# Minibinder mutations at the interface with an Amphi-Trp domain protein

A site that combines exposed strand edges with a hydrophobic surface poses a double chemical problem: a binder must satisfy backbone hydrogen bonds while fitting side chains into the space between them. The target here was an Amphi-Trp domain-containing protein from Halobacteriales, possibly a single domain of it, and the binder was a 67-residue minibinder. All structures and effects on binding came from a prediction model, not from laboratory measurement.

Target sequence: MADTTSASQTLSREDIAAELESLANELRNTESEVDVAVGNKSVTLSPDETVDYDIEVSEREPMIGDKRESISIEVSWKADE

Starting binder sequence: PPRGTMEISVRRDDDTGWVTLTITLDLPELSAELADALERLADADAGFPVLRRSLRTAARIVRRRAQ

The two are predicted to dock like this:
């Protein structure tokens, strides 16, 4: 059974960069637990010393409209019991 | 003005014990400014060295794509 908390926002480039900086600051300011803002919610995480990560970047060029670039950063770990 | 989306997702799998944090961006274009921001945050070193490496890798990819 899996439980997912997610949020999505439409933002300008500048606001996306600011949100990434804010998220990294939340991750940076922890000793053992991290509070990550997800929309209006806050999720508390305790990443392991060792985590797996995957980064994918792709490009989509539709027939109509501008080119789209997608970046996905995935970080995962096994939670302590 | 060009807009993008940012999705943040946390998934917990009770059966395996795995937790996954996913950040997804969808933008009309990548920029060197975004790569700089990622690199600065990675350099700040907040106590998660593996996450720092992930952020630096993301910054390198973004910078390459922005050129």
């Amino acid at each position: 059974m899996a439980d997912t908390t997610s949020a999505s926002q439409t933002l300008s480039r500048e606001d996306i960069a600011a949100e990434l900086e804010s998220l990294a600051n939340e991750l940076r300011n922890t000793e053992s637990e991290v509070d990550v803002a997800v929309g209006n919610k806050s999720v508390t995480l305790s990443p392991d010393e060792t985590v797996d990560y995957d980064i994918e970047v792709s490009e989509r060029e539709p027939m109509i409209g501008d080119k789209r670039e997608s970046i996905s950063i995935e970080v995962s770990w096994k939670a302590d019991e | 003005p060009p807009r993008g989306t940012m999705e943040i997702s946390v998934r917990r799998d009770d059966d395996t014990g795995w937790v996954t944090l996913t950040i997804t961006l969808d933008l009309p274009e990548l920029s060197a400014e975004l790569a700089d921001a990622l690199e600065r945050l990675a350099d700040a070193d907040a106590g998660f060295p593996v996450l720092r490496r992930s952020l630096r890798t993301a910054a390198r990819i973004v910078r390459r794509r922005a050129q």

The binder's two strands paired with target strands, and its two helices lay against the adjoining surface. Each trial mutated the incumbent, the best design up to that point, and was compared with it. Residues belong to the binder unless assigned to the target.

## The second helix and the paired strands

In trial 1, predicted affinity following mutation of serine 54 to alanine turned out higher. Both residues rested against target Tyr53 from the second helix, so removing the hydroxyl probably suited a nonpolar environment. Elsewhere, Thr24 gained a hydrogen bond to target Ser72, and Asp26 a salt bridge to target Arg60. Ala54 was carried forward.

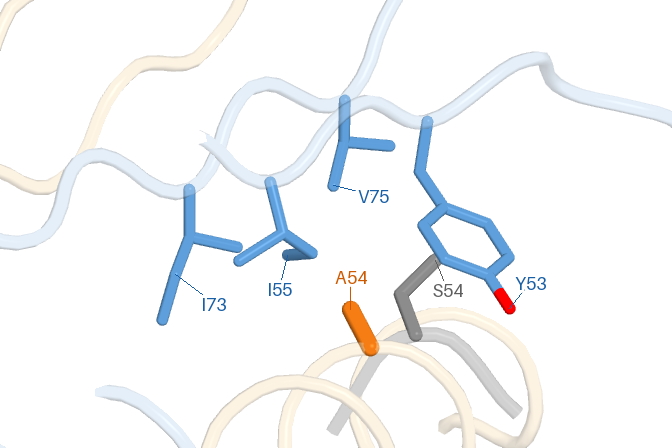
Serine 54 to alanine near target Tyr53 and Ile55, with the old side chain gray, the new one orange and target residues blue. Dashes in these pictures mark polar contacts in a single prediction; the discussion ignores those that don't recur across predictions.

Trial 2 assessed isoleucine 8 to tyrosine, serine 9 to threonine and leucine 27 to lysine; the binder was predicted to underperform the incumbent by a wide margin. Tyr8 reached target Val36, and Thr9 stayed against target Ser6. On the second strand, Lys27 gave up leucine's contact with target Ile16 and placed a positive charge near target Arg68. Repulsion was a plausible cause, although the mutations were not separated.

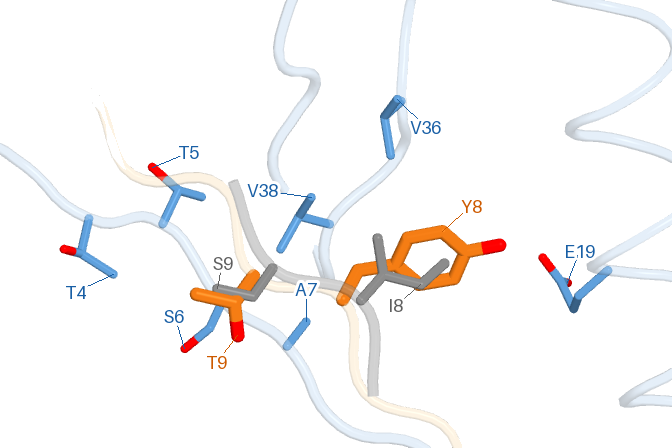
Isoleucine 8 to tyrosine and serine 9 to threonine near target Ser6, Ala7 and Val36.

Modelling isoleucine 8 to leucine in trial 3 suggested better binding. This first-strand residue kept its backbone hydrogen bond with target Ala7 and added contact with target Val38. Leucine branches farther from the backbone, which may have fitted this hydrophobic patch better. Leu8 was retained.

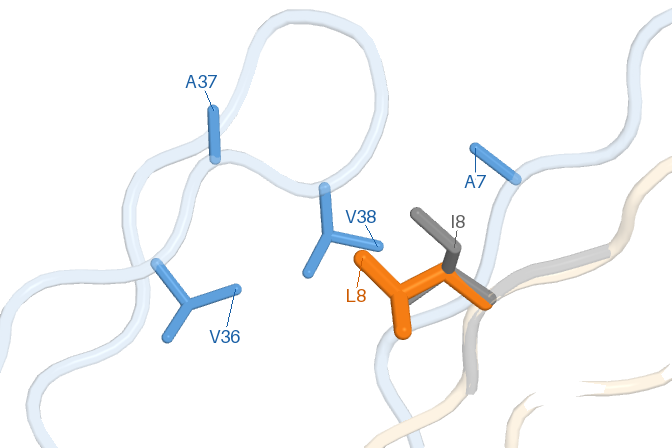
Isoleucine 8 to leucine near target Ala7, Val36 and Val38.

In trial 4, threonine 57 to glutamate made no appreciable difference to predicted binding. Either side chain met target Ile55 from the second helix, and the new carboxylate formed no salt bridge. Threonine stayed.

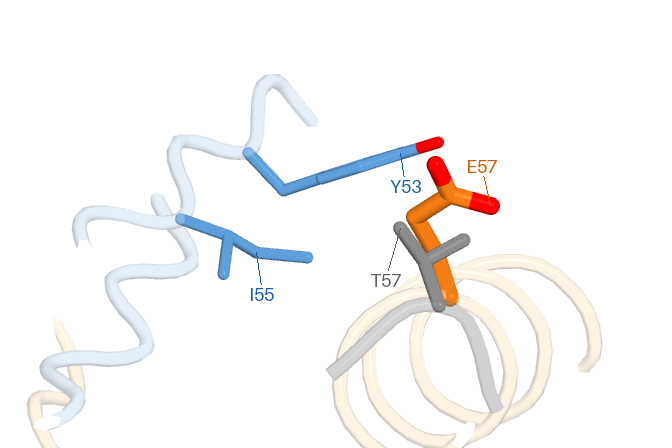
Threonine 57 to glutamate beside target Tyr53 and Ile55.

## The helix ends and the strand edges

With leucine 30 to phenylalanine, aspartate 45 to alanine and valine 50 to glycine in trial 5, predicted binding improved greatly. Loop residue Leu30 had contacted target Glu69, whereas the larger ring also reached target Val57, Ser70 and Ile71. Position 45, in the first helix, only grazed the target in either form. Gly50, near the start of the second helix, exchanged contact with target Val51 for a backbone hydrogen bond with target Glu49. Either the broader packing or the new bond could have helped, and all three mutations entered the incumbent.

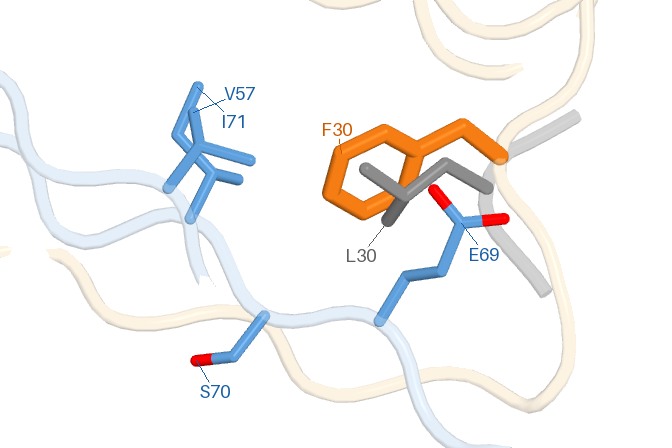
Leucine 30 to phenylalanine among target Val57, Glu69, Ser70 and Ile71.

Trial 6 combined isoleucine 23 to lysine, leucine 27 to valine and phenylalanine 30 to alanine, and the variant's expected affinity sank far below the incumbent's. Val27 still touched target Ile16, but Ala30 lost nearly all the ring's contacts. Lys23 formed a salt bridge with target Glu19, which may not have repaid the lost packing or the cost of putting a charge among nonpolar residues.

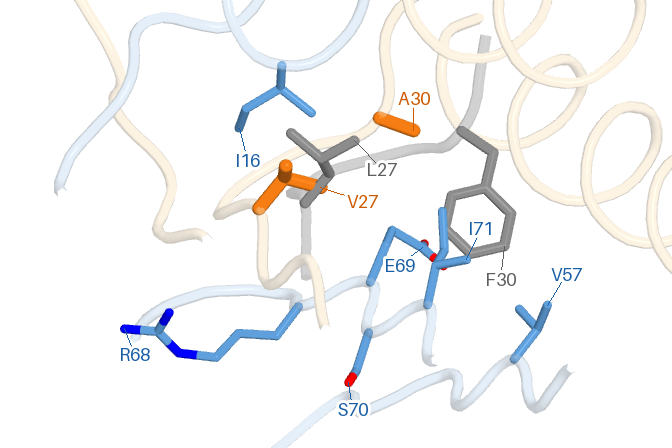
Leucine 27 to valine and phenylalanine 30 to alanine near target Ile16, Val57, Glu69 and Ile71.

In trial 7, computed affinity following threonine 5 to aspartate, arginine 12 to serine and threonine 57 to tyrosine was essentially unchanged. Asp5 gained a hydrogen bond to target Thr10 and a salt bridge with target Arg68, while positions 12 and 57 lost hydrogen bonds to target Thr44 and Tyr53, respectively. These effects may have cancelled or each been small. None of the mutations was kept.

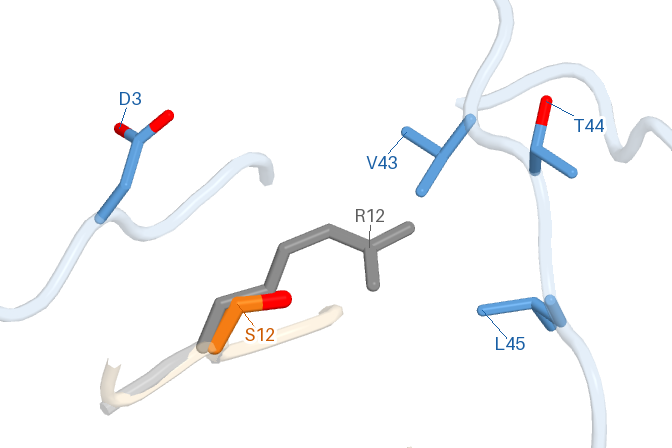
Arginine 12 to serine near target Asp3 and Thr44.

Trial 8 assessed glycine 17 to asparagine; the binder performed like the incumbent in the prediction. Asn17 preserved the second strand's backbone bond with target Ala79 and also touched target Glu81, a contact probably too peripheral to matter. Glycine remained.

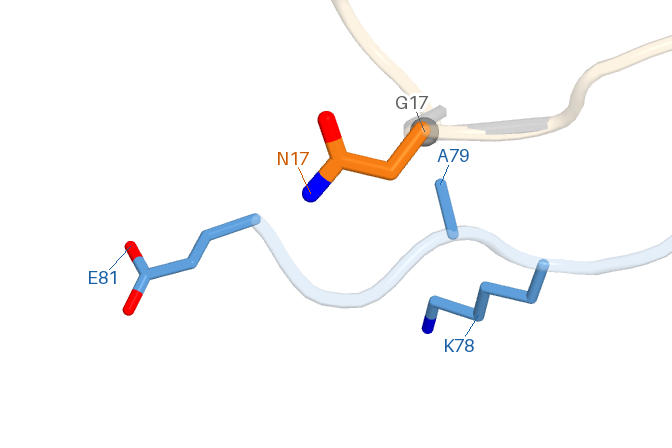
Glycine 17 to asparagine near target Lys78, Ala79 and Glu81.

## Around the loop between the helices

Modelling serine 9 to tyrosine, leucine 21 to isoleucine and phenylalanine 48 to leucine in trial 9 suggested poorer binding. Tyr9 added contact with target Thr4, and Ile21 kept leucine's partners. Phe48 had spanned target Thr30, Glu31, Ser32, Val34 and Pro47, of which leucine reached only the threonine and proline. Reduced coverage by this loop was a likely contributor, though it was not isolated.

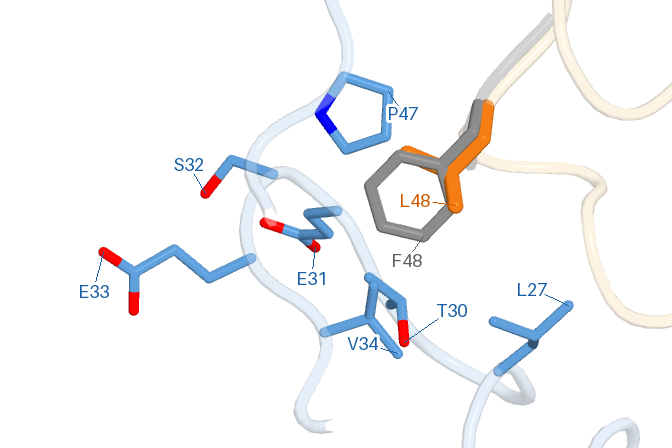
Phenylalanine 48 to leucine near target Thr30, Val34 and Pro47.

In trial 10, arginine 3 to proline, phenylalanine 48 to alanine and glycine 50 to alanine made predicted binding much worse. Pro3 lacked arginine's hydrogen bond to the backbone of target Thr10, and Ala48 reached only target Pro47. Ala50 touched target Val51 but lost the backbone bond with target Glu49. Any of these losses could have contributed.

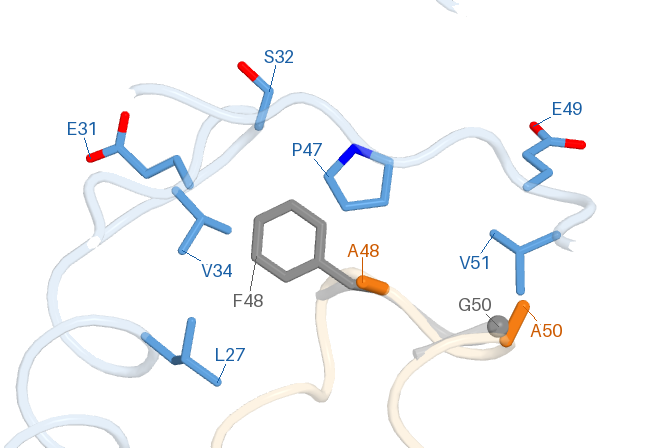
Phenylalanine 48 to alanine and glycine 50 to alanine near target Val34, Pro47, Glu49 and Val51.

With glycine 47 to leucine in trial 11, modelled binding held steady. Leucine settled against target Thr30 and Glu31, which glycine had only skimmed, while Phe48 exchanged target Glu31 for target Leu27. The loop seemed to redistribute its contacts without benefit, and the mutation was set aside.

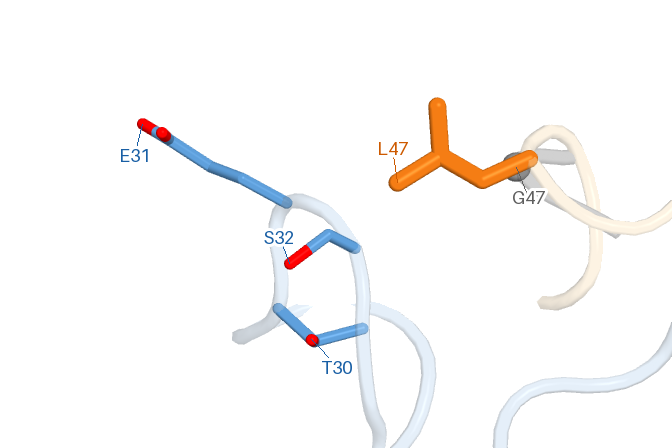
Glycine 47 to leucine beside target Thr30, Glu31 and Ser32.

Trial 12 changed glycine 50 to phenylalanine, and the variant's predicted affinity fell far below the incumbent's. The ring met target Thr50 and Val51, but the backbone bond with target Glu49 disappeared, and Phe48 and Pro49 lost contacts. Valine and alanine had also lacked this bond, suggesting that a side chain here obstructed the close approach of the two backbones.

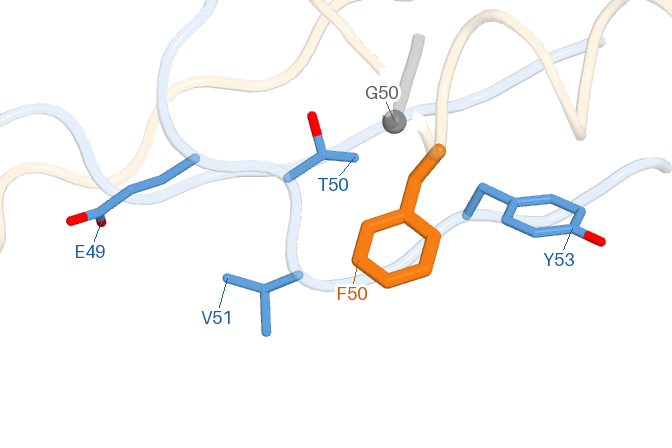
Glycine 50 to phenylalanine near target Glu49, Thr50 and Val51.

## The helix faces and the strand side chains

In trial 13, predicted affinity following alanine 37 to valine turned out about the same. Both residues lay against target Ala17 and Leu20 from the first helix. The extra bulk found no new partner, and Leu38 lost contact with target Leu20. Alanine stayed.

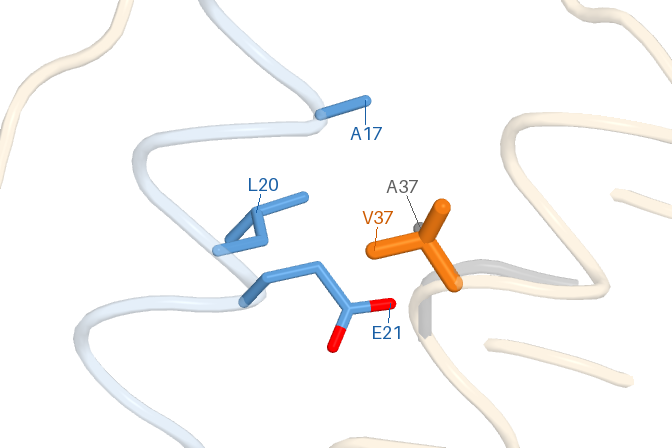
Alanine 37 to valine facing target Ala17, Leu20 and Glu21.

Trial 14 assessed leucine 8 to histidine, serine 9 to threonine and leucine 55 to valine; the binder was computed to underperform the incumbent. The His8 backbone and Thr9 side chain gained hydrogen bonds to target Ser6, but polar histidine now faced target Val38, perhaps a poor match. Val55 lost leucine's marginal contact with target Ile73, and Phe48 left target Glu31 and Val34, so the cause remained ambiguous.

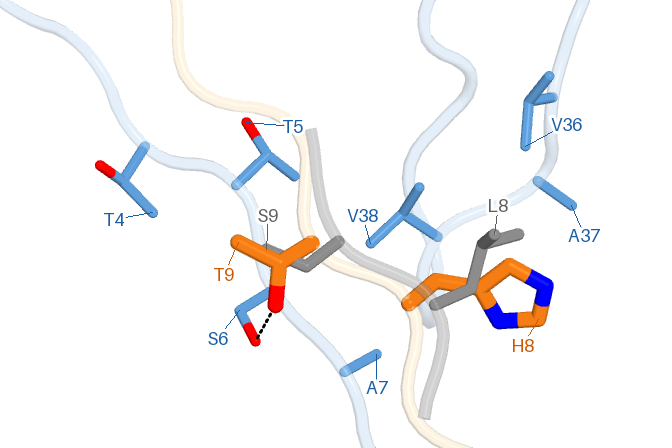
Leucine 8 to histidine and serine 9 to threonine near target Ser6, Ala7 and Val38.

Modelling threonine 57 to arginine in trial 15 suggested unchanged binding. Arginine remained against target Tyr53 and Ile55 without threonine's hydrogen bond to the tyrosine. Together with the glutamate and tyrosine variants, this implied a tolerant, perhaps partly exposed position. The incumbent stood.

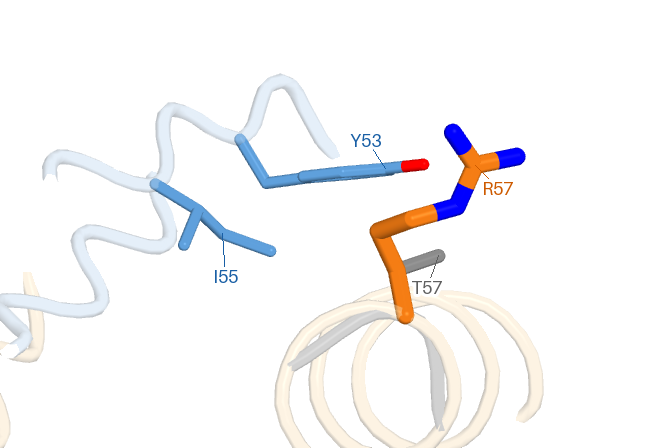
Threonine 57 to arginine beside target Tyr53 and Ile55.

In trial 16, arginine 12 to leucine left predicted binding much as it was. The side-chain hydrogen bond to the backbone of target Thr44 vanished, while strand pairing with target Asp3 persisted. The side-chain bond therefore appeared dispensable, although leucine was not adopted.

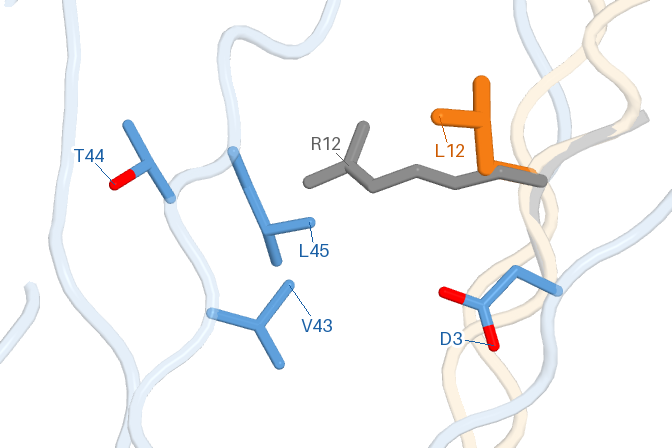
Arginine 12 to leucine near target Asp3, Val43 and Thr44.

With arginine 12 to methionine, aspartate 26 to serine and phenylalanine 30 to leucine in trial 17, expected binding held steady. Met12 kept the pairing with target Asp3, and Ser26 traded salt bridges with target Arg60 and Arg68 for a hydrogen bond to target Ser70. Leu30 retained target Glu69 and Ile71 but lost the ring's other partners. The contacts did not readily explain this tolerance, which cautioned against crediting Phe30 alone for trial 5. The incumbent was kept.

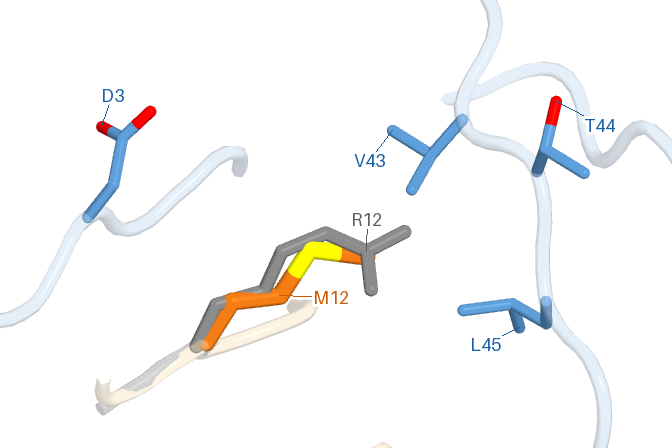
Arginine 12 to methionine near target Asp3, Thr44 and Leu45.

Trial 18 changed leucine 21 to isoleucine, and the variant's predicted affinity stayed level with the incumbent's. Isoleucine kept the backbone bond with target Val75 and contact with target Trp77, while its other side-chain contact moved from target Leu45 to target Val75. This made it an unlikely sole cause of the decline in trial 9. Leucine remained.

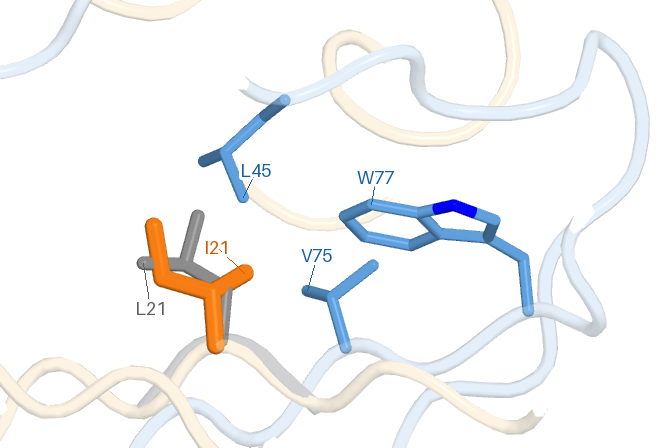
Leucine 21 to isoleucine among target Leu45, Val75 and Trp77.

## The whole interface

The best design was that of trial 5, which had a confidently modelled interface and was predicted to bind far better than the start. It carried Leu8, Phe30, Ala45, Gly50 and Ala54.

Final binder sequence: PPRGTMELSVRRDDDTGWVTLTITLDLPEFSAELADALERLADAAAGFPGLRRALRTAARIVRRRAQ

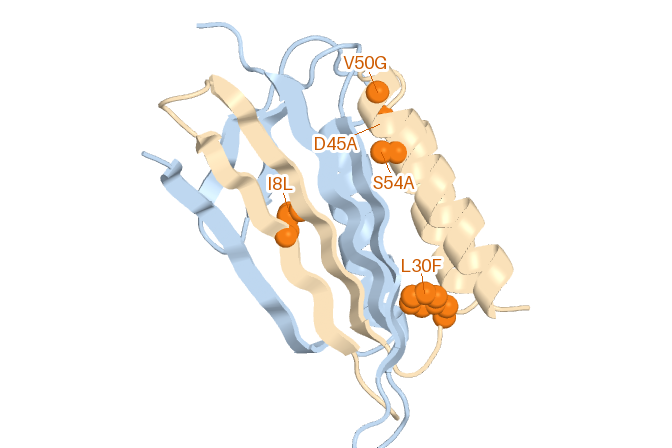
The final complex, with the target pale blue, the binder pale orange and side chains that differ from the start as orange spheres.

The predictions favored a binder that paired its backbone along both target strands, around Asp3 to Leu11 and Glu69 to Ala79, and filled the adjoining surface with nonpolar side chains. Single mutations gave the clearest support to leucine at position 8 against target Val38, alanine at 54 against target Tyr53, and glycine at 50 beside the backbone of target Glu49. Combined mutations suggested, less firmly, phenylalanine at 48, phenylalanine or leucine at 30, and hydrophobic residues at 23 and 27.

Positions 12, 17, 21, 37, 47 and 57 tolerated the replacements tried without predicted gain. The predictions disfavored a bulky side chain at 50, as well as combinations that put lysine at 23 or 27, tyrosine or histidine at 8, alanine at 30, or a smaller residue at 48.